Designing a minibinder for a Paramecium C3H1-type domain-containing protein

The target, possibly one domain of this protein: MAGGLERVYGTEEDKVNCSFYIKIGACRYENKCQRIHSIPPISQTILFKHMYQNSPMEVAIASGNAVSQAGIEEALEKFENFYEDVFLKLAEFGEIEDLIVCENIGDHLVGNVYVKYTSELFAESCFNALQNLSYENRPLQMEYSPVLDFSSAKCKQYIDGTCQRGGACNYLHLKKISTKFKKSLFNQMYEEHPEYREKKEKEVNIEKSPKKHKKKEKKSKKKKSSSSRESSRRNSIERQKMINDWNETGIQNVSQAQKMMYGNNMPAPVYTPKVSMRTSPELLQLQLQLAALKEQLAAIKMS

The 78-residue starting binder: GPAEKRARIINQMLSIIEKMLNSDKMVEDDFQVIFGNLMNLRRNKKAMSPDALAKYEELKARYFAARARYDAEMAALQ

The site centered on a leucine-rich target helix, from Leu283 to Ile300. The binder's first helix lay along it, while its second and third reached target Met261 and Tyr262. Every structure and outcome here came from computation, not from experiment.

Each round changed binder residues in the reference, the best design so far. The partners they touched always belonged to the target.

1. We began with Ile10→Leu, Asp30→Ser and Phe64→Leu. Ile10 touched Leu297, Asp30 hydrogen-bonded to Thr279 and Gln287, and Phe64 rested on Met261 and Tyr262. Predicted affinity held level, so the reference stayed. In a shifted pose, Leu10 kept its partner, Ser30 lost the bonds and Leu64 disengaged, suggesting those lost contacts were dispensable here.

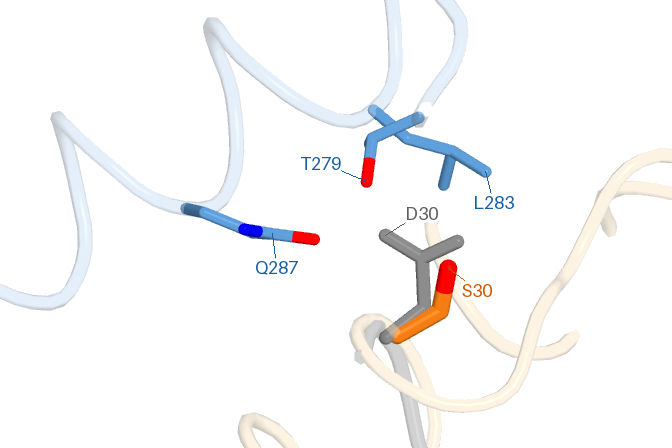
Asp30→Ser beside target Thr279, Leu283 and Gln287, with the old side chain gray, the new orange and target residues blue. Only one of the repeated predictions is pictured each time, with dashes for its possible hydrogen bonds; the text goes by what most predictions agree on, which may be fewer bonds.

2. Next came Asp29→Thr, Asp30→Ile and Leu77→Glu. Asp29 grazed Asp30's bonding partners, Thr279 and Gln287, while Leu77 had no stable partner. The variant underperformed in silico. It docked differently, with Thr29 brushing Ile22 and Ile30 touching Leu283. Since serine had been tolerated at 30, lost bonds alone seemed insufficient; branched side chains may have suited this polar spot poorly.

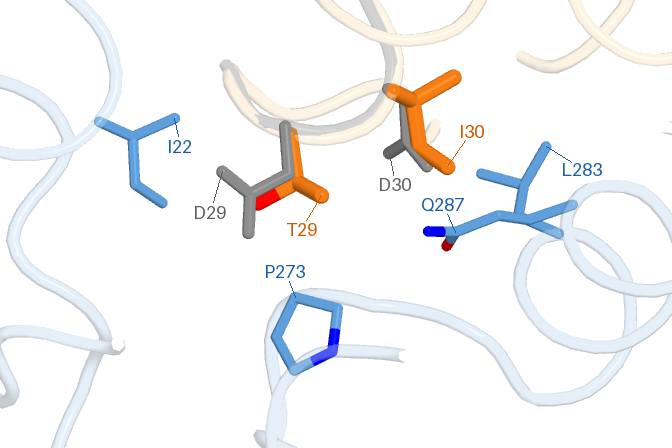
Asp30→Ile and Asp29→Thr with target Ile22, Pro273, Leu283 and Gln287.

3. Met26→Leu altered a loop residue on Leu283, while Glu28→Tyr and Leu38→Gln altered second-helix residues that skimmed Tyr271 and touched Met261, respectively. The modelled interface was about as good as before, and the reference stood. Leu26 retained Leu283, Tyr28 met Pro273 and Gln38 came free, so gains and losses possibly cancelled.

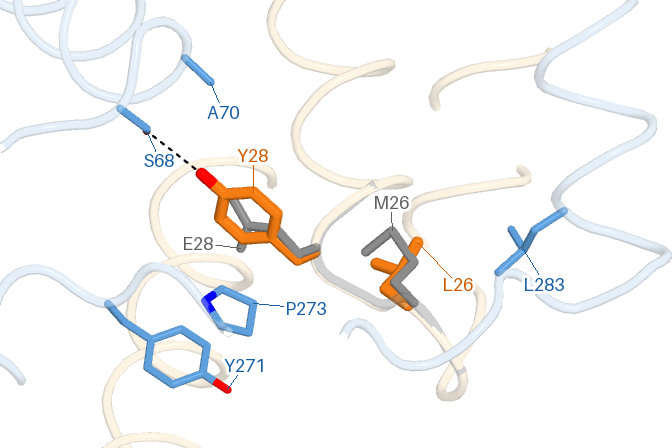
Glu28→Tyr and Met26→Leu near target Tyr271, Pro273 and Leu283.

4. Lys5→Arg and Ile17→Leu, at first-helix contacts with Ile300 and Leu290, accompanied Met74→Thr, which lay off the interface. Predicted affinity was essentially unchanged, and nothing was kept. Arg5 and Leu17 held the same partners, as their similar chemistry would suggest.

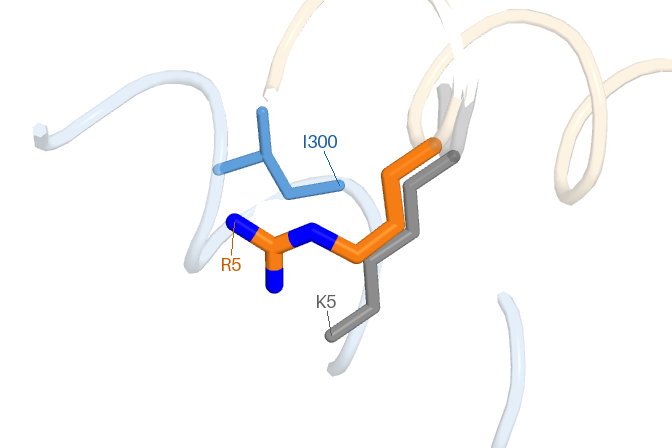
Lys5→Arg beside target Ile300.

5. This round combined Met20→Arg, Leu38→Lys and Arg43→Ser. Met20 lay against Leu283 and Leu286, Leu38 touched Met261, and Arg43 had no consistent partner. The modelled interface deteriorated sharply, and the binder could no longer be placed reliably. Putting charges at two hydrophobic contacts was a plausible cause, though no single change could be blamed.

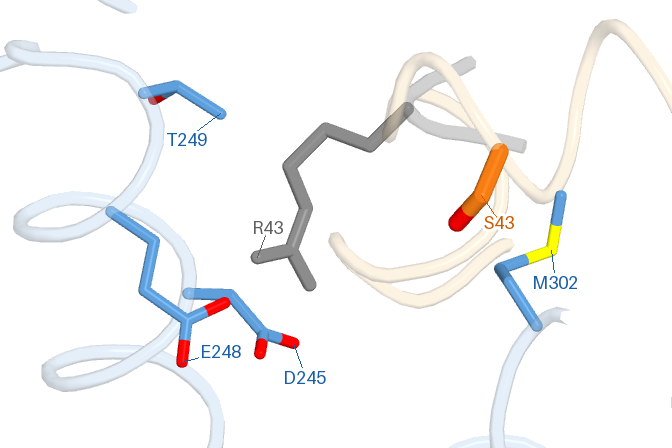
Arg43→Ser with target Asp245, Glu248, Thr249 and Met302.

6. Then came Val27→Phe, Asp29→His and Tyr63→Phe. Val27 touched Met277, Asp29 lay just within reach of Thr279 and Gln287, and Tyr63 hydrogen-bonded to Tyr262. Predicted affinity decreased. Phe27 moved to Arg278 and His29 bonded to Gln287, but Phe63, lacking the hydroxyl, lost its partner. The shifted pose also pulled binder Met26 off Leu283, perhaps adding to the cost.

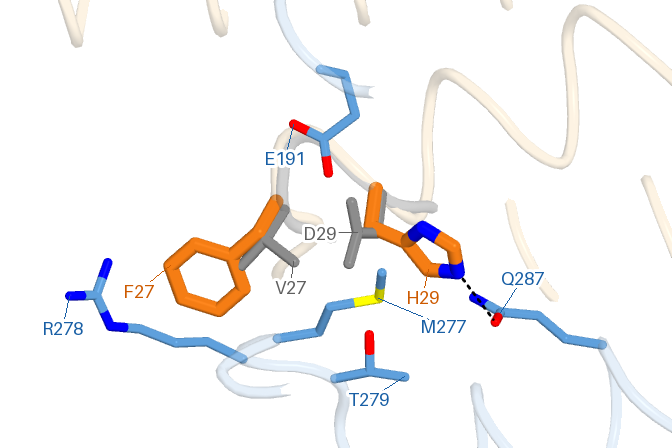
Asp29→His and Val27→Phe near target Met277, Arg278, Thr279 and Gln287.

7. Met13→Ser, Lys19→Glu and Asn44→His all faced the leucine-rich helix. Met13 touched Leu290, Leu293 and Lys294, Lys19 touched Leu286, and Asn44 touched Leu297. The variant outperformed in silico and became the reference. Glu19 and His44 kept their partners, while Ser13 made only faint contact. The binder shifted, bringing its Tyr63 to Glu73 and its Gln78 to Tyr271. A smaller residue 13 may have allowed this reseating, but it was never tested alone.

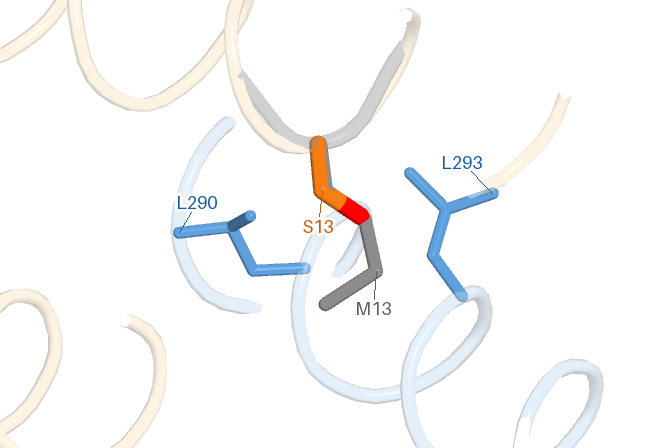
Met13→Ser beside target Leu290 and Leu293.

8. We then saw Ile17→Phe, Met20→Tyr and Arg42→Gln. Ile17 touched Leu290, Met20 touched Leu283 and Leu286, and Arg42 now formed salt bridges with Glu80 and Glu84. Predicted affinity decreased steeply. Phe17 kept Leu290 and Tyr20 added a bond to Gln287, but Gln42 moved to Ser119 and Phe122. Aromatic bulk may have displaced the binder, and neutral glutamine could not replace the salt bridges.

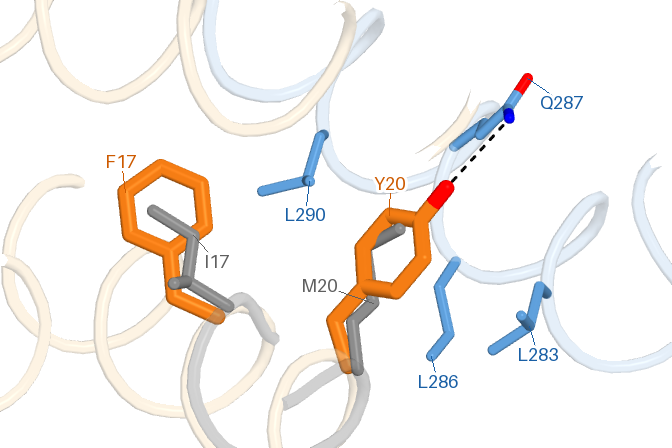
Met20→Tyr and Ile17→Phe against target Leu283, Leu286, Gln287 and Leu290.

9. Ser23→Asn came with Asp29→Ser and Ala72→Glu. Ser23 touched Leu283 from the loop, Asp29 still skirted Thr279 and Gln287, and Ala72 was unengaged. The modelled interface improved, giving a new reference. Asn23 retained Leu283, Ser29 hydrogen-bonded to Gln287, and binder Arg43 gained Glu84 and Gln188. Histidine at 29 had also bonded to Gln287 in an underperforming variant, so serine's small size perhaps mattered too.

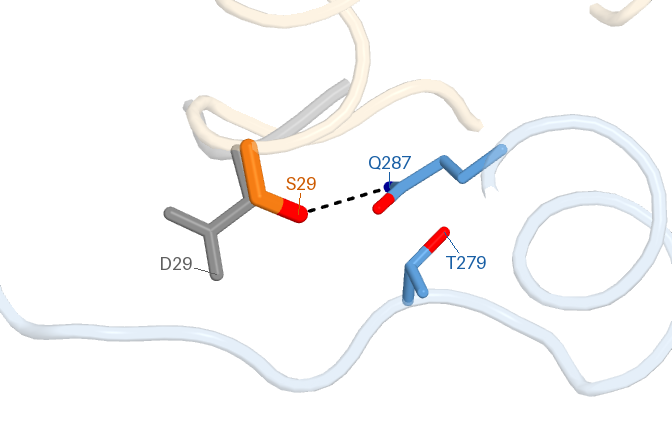
Asp29→Ser beside target Thr279 and Gln287.

10. The changes were Ile16→Leu, Asn37→Tyr and Tyr56→Trp. Ile16 nestled among Leu286, Gln289 and Leu290, Asn37 touched Leu290, and Tyr56 brushed Glu77. This variant underperformed badly in silico. Leu16 lost Leu286, Tyr37 extended to Ala291 and Lys294, Trp56 stayed marginal, and binder Ser29 lost its bond. Reshaping the side chains around Leu290 probably disturbed a close fit.

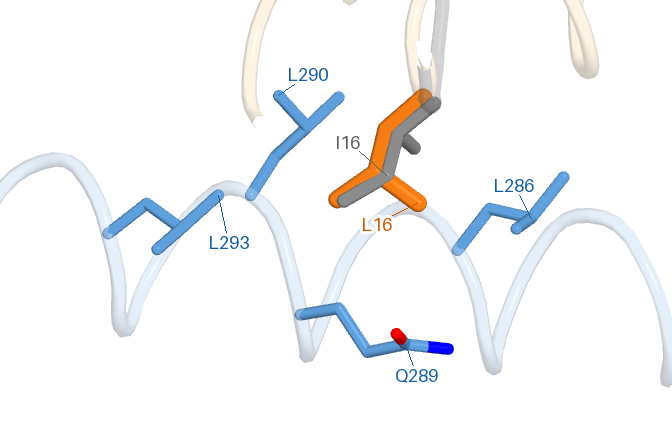
Ile16→Leu among target Leu286, Gln289, Leu290 and Leu293.

11. Ile16→Trp, at that same spot, came with Tyr70→Gln and Gln78→Asp. Tyr70 had no lasting partner, and Gln78 grazed Val270 and Thr272. The modelled interface deteriorated greatly. Trp16 additionally reached Leu293, but Asp78 came free, the pose shifted and binder Arg43 lost its bond to Gln188. Together with round 10, this suggested that isoleucine's shape mattered beyond its hydrophobicity.

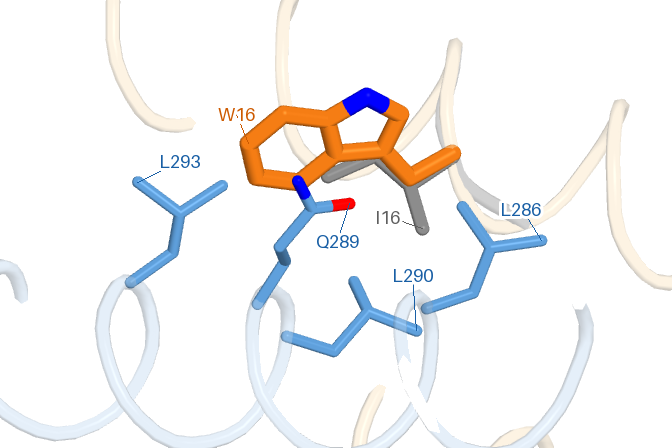
Ile16→Trp among target Leu286, Gln289, Leu290 and Leu293.

12. Next were Arg6→His, Gln12→Asn and Phe64→Leu. Arg6 touched Ile300 and bonded to Lys301's backbone, Gln12 touched Leu293, and Phe64 now lay on Glu73 and Glu74. Predicted affinity decreased markedly. Asn12 kept its partner, but the shorter His6 lost the backbone bond and Leu64 disengaged. Leu64 had been tolerated in round 1, so any cost from it presumably arose from its new surroundings.

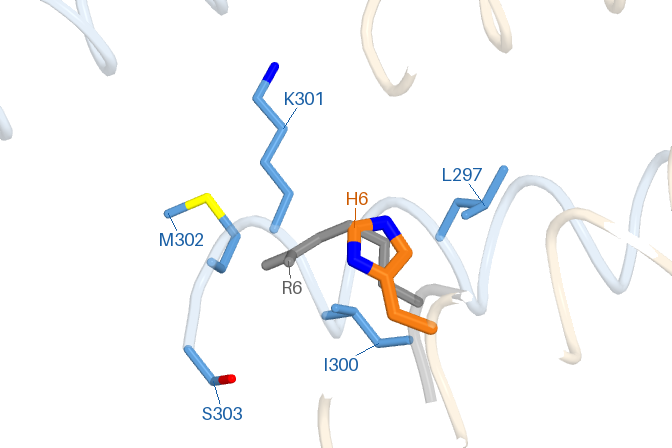
Arg6→His near target Leu297, Ile300 and Lys301.

13. Lys5→Arg returned alongside Met39→Arg and Ala68→Val. Lys5 touched Ile300, Met39 lay against Leu76, Glu77 and Glu80, and Ala68 skimmed Ala70. Predicted affinity increased, and this became the reference. Arg5 and Val68 kept the same partners. Arg39 retained Leu76 and formed a salt bridge with Glu80, while binder Arg42 gained one with Glu77. Positive charge against this acidic helix was the likeliest explanation.

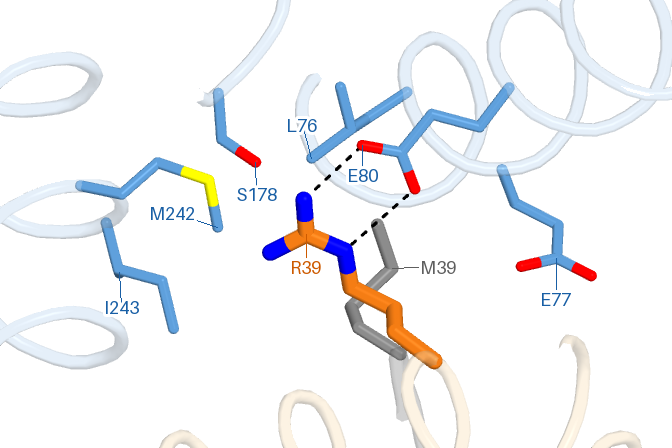
Met39→Arg beside target Leu76, Glu77 and Glu80.

14. This round brought Arg42→His, Arg43→Asp and Val68→Ile. Arg42 paired with Glu77 and Glu80. Arg43 paired with Glu84, bonded to Ser184 and Gln188, and touched Phe181, Leu185 and Met302. Val68 brushed Ala70. The variant underperformed by a wide margin in silico. His42 bonded to Glu84, Asp43 turned to Lys180, and Ile68 stayed peripheral. Removing positive charge and adding negative charge beside glutamates probably undid the fit.

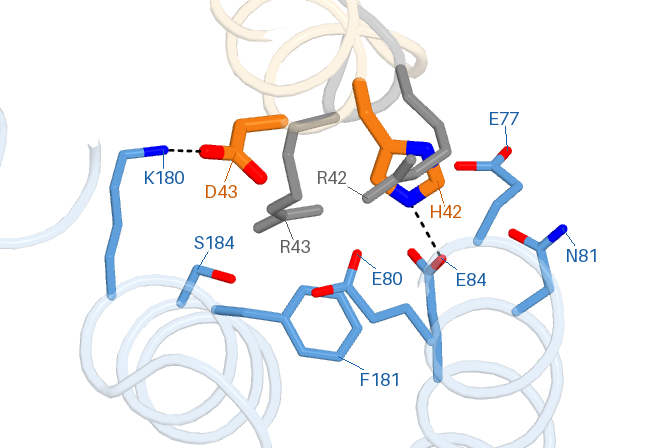
Arg43→Asp and Arg42→His near target Glu77, Glu80, Glu84 and Lys180.

The best design came from round 13 and carried the changes of rounds 7, 9 and 13. It far outperformed the start in silico, with a confidently modelled interface.

Its sequence: GPAERRARIINQSLSIIEEMLNNDKMVESDFQVIFGNLRNLRRHKKAMSPDALAKYEELKARYFAARVRYDEEMAALQ

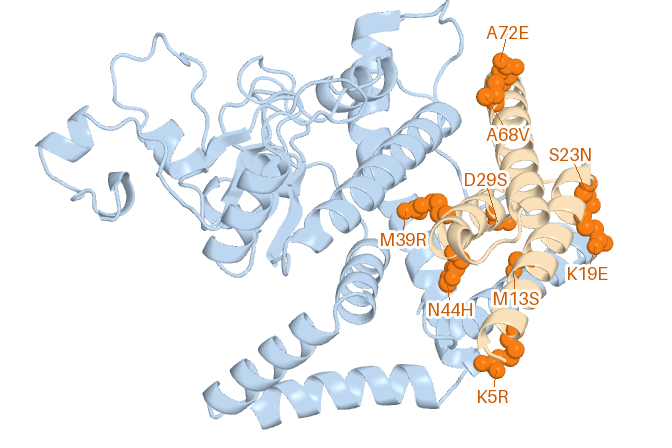
The final complex, with the target pale blue, the binder pale orange and side chains differing from the start as orange spheres.

Because changes always came in groups, preferences at single positions remained inferences. Along the target's leucine-rich helix, the predictions favored aliphatic binder side chains, notably Ile9, Ile16, Ile17 and Met20, with small Ser13 among them. Binder Arg6 reached the target's backbone at one end, and small, polar Ser29 and Asp30 bonded to target Gln287 near the other.

Against the target's acidic helix, from Glu73 to Glu84, the predictions favored arginines at binder positions 39, 42 and 43, supported by Lys60, Arg67 and aromatic Phe35, Tyr63 and Phe64. They argued against aromatic bulk at binder positions 16, 17, 20 and 37, charge at 20, a shorter residue at 6, and giving up the arginines that faced the target's glutamates.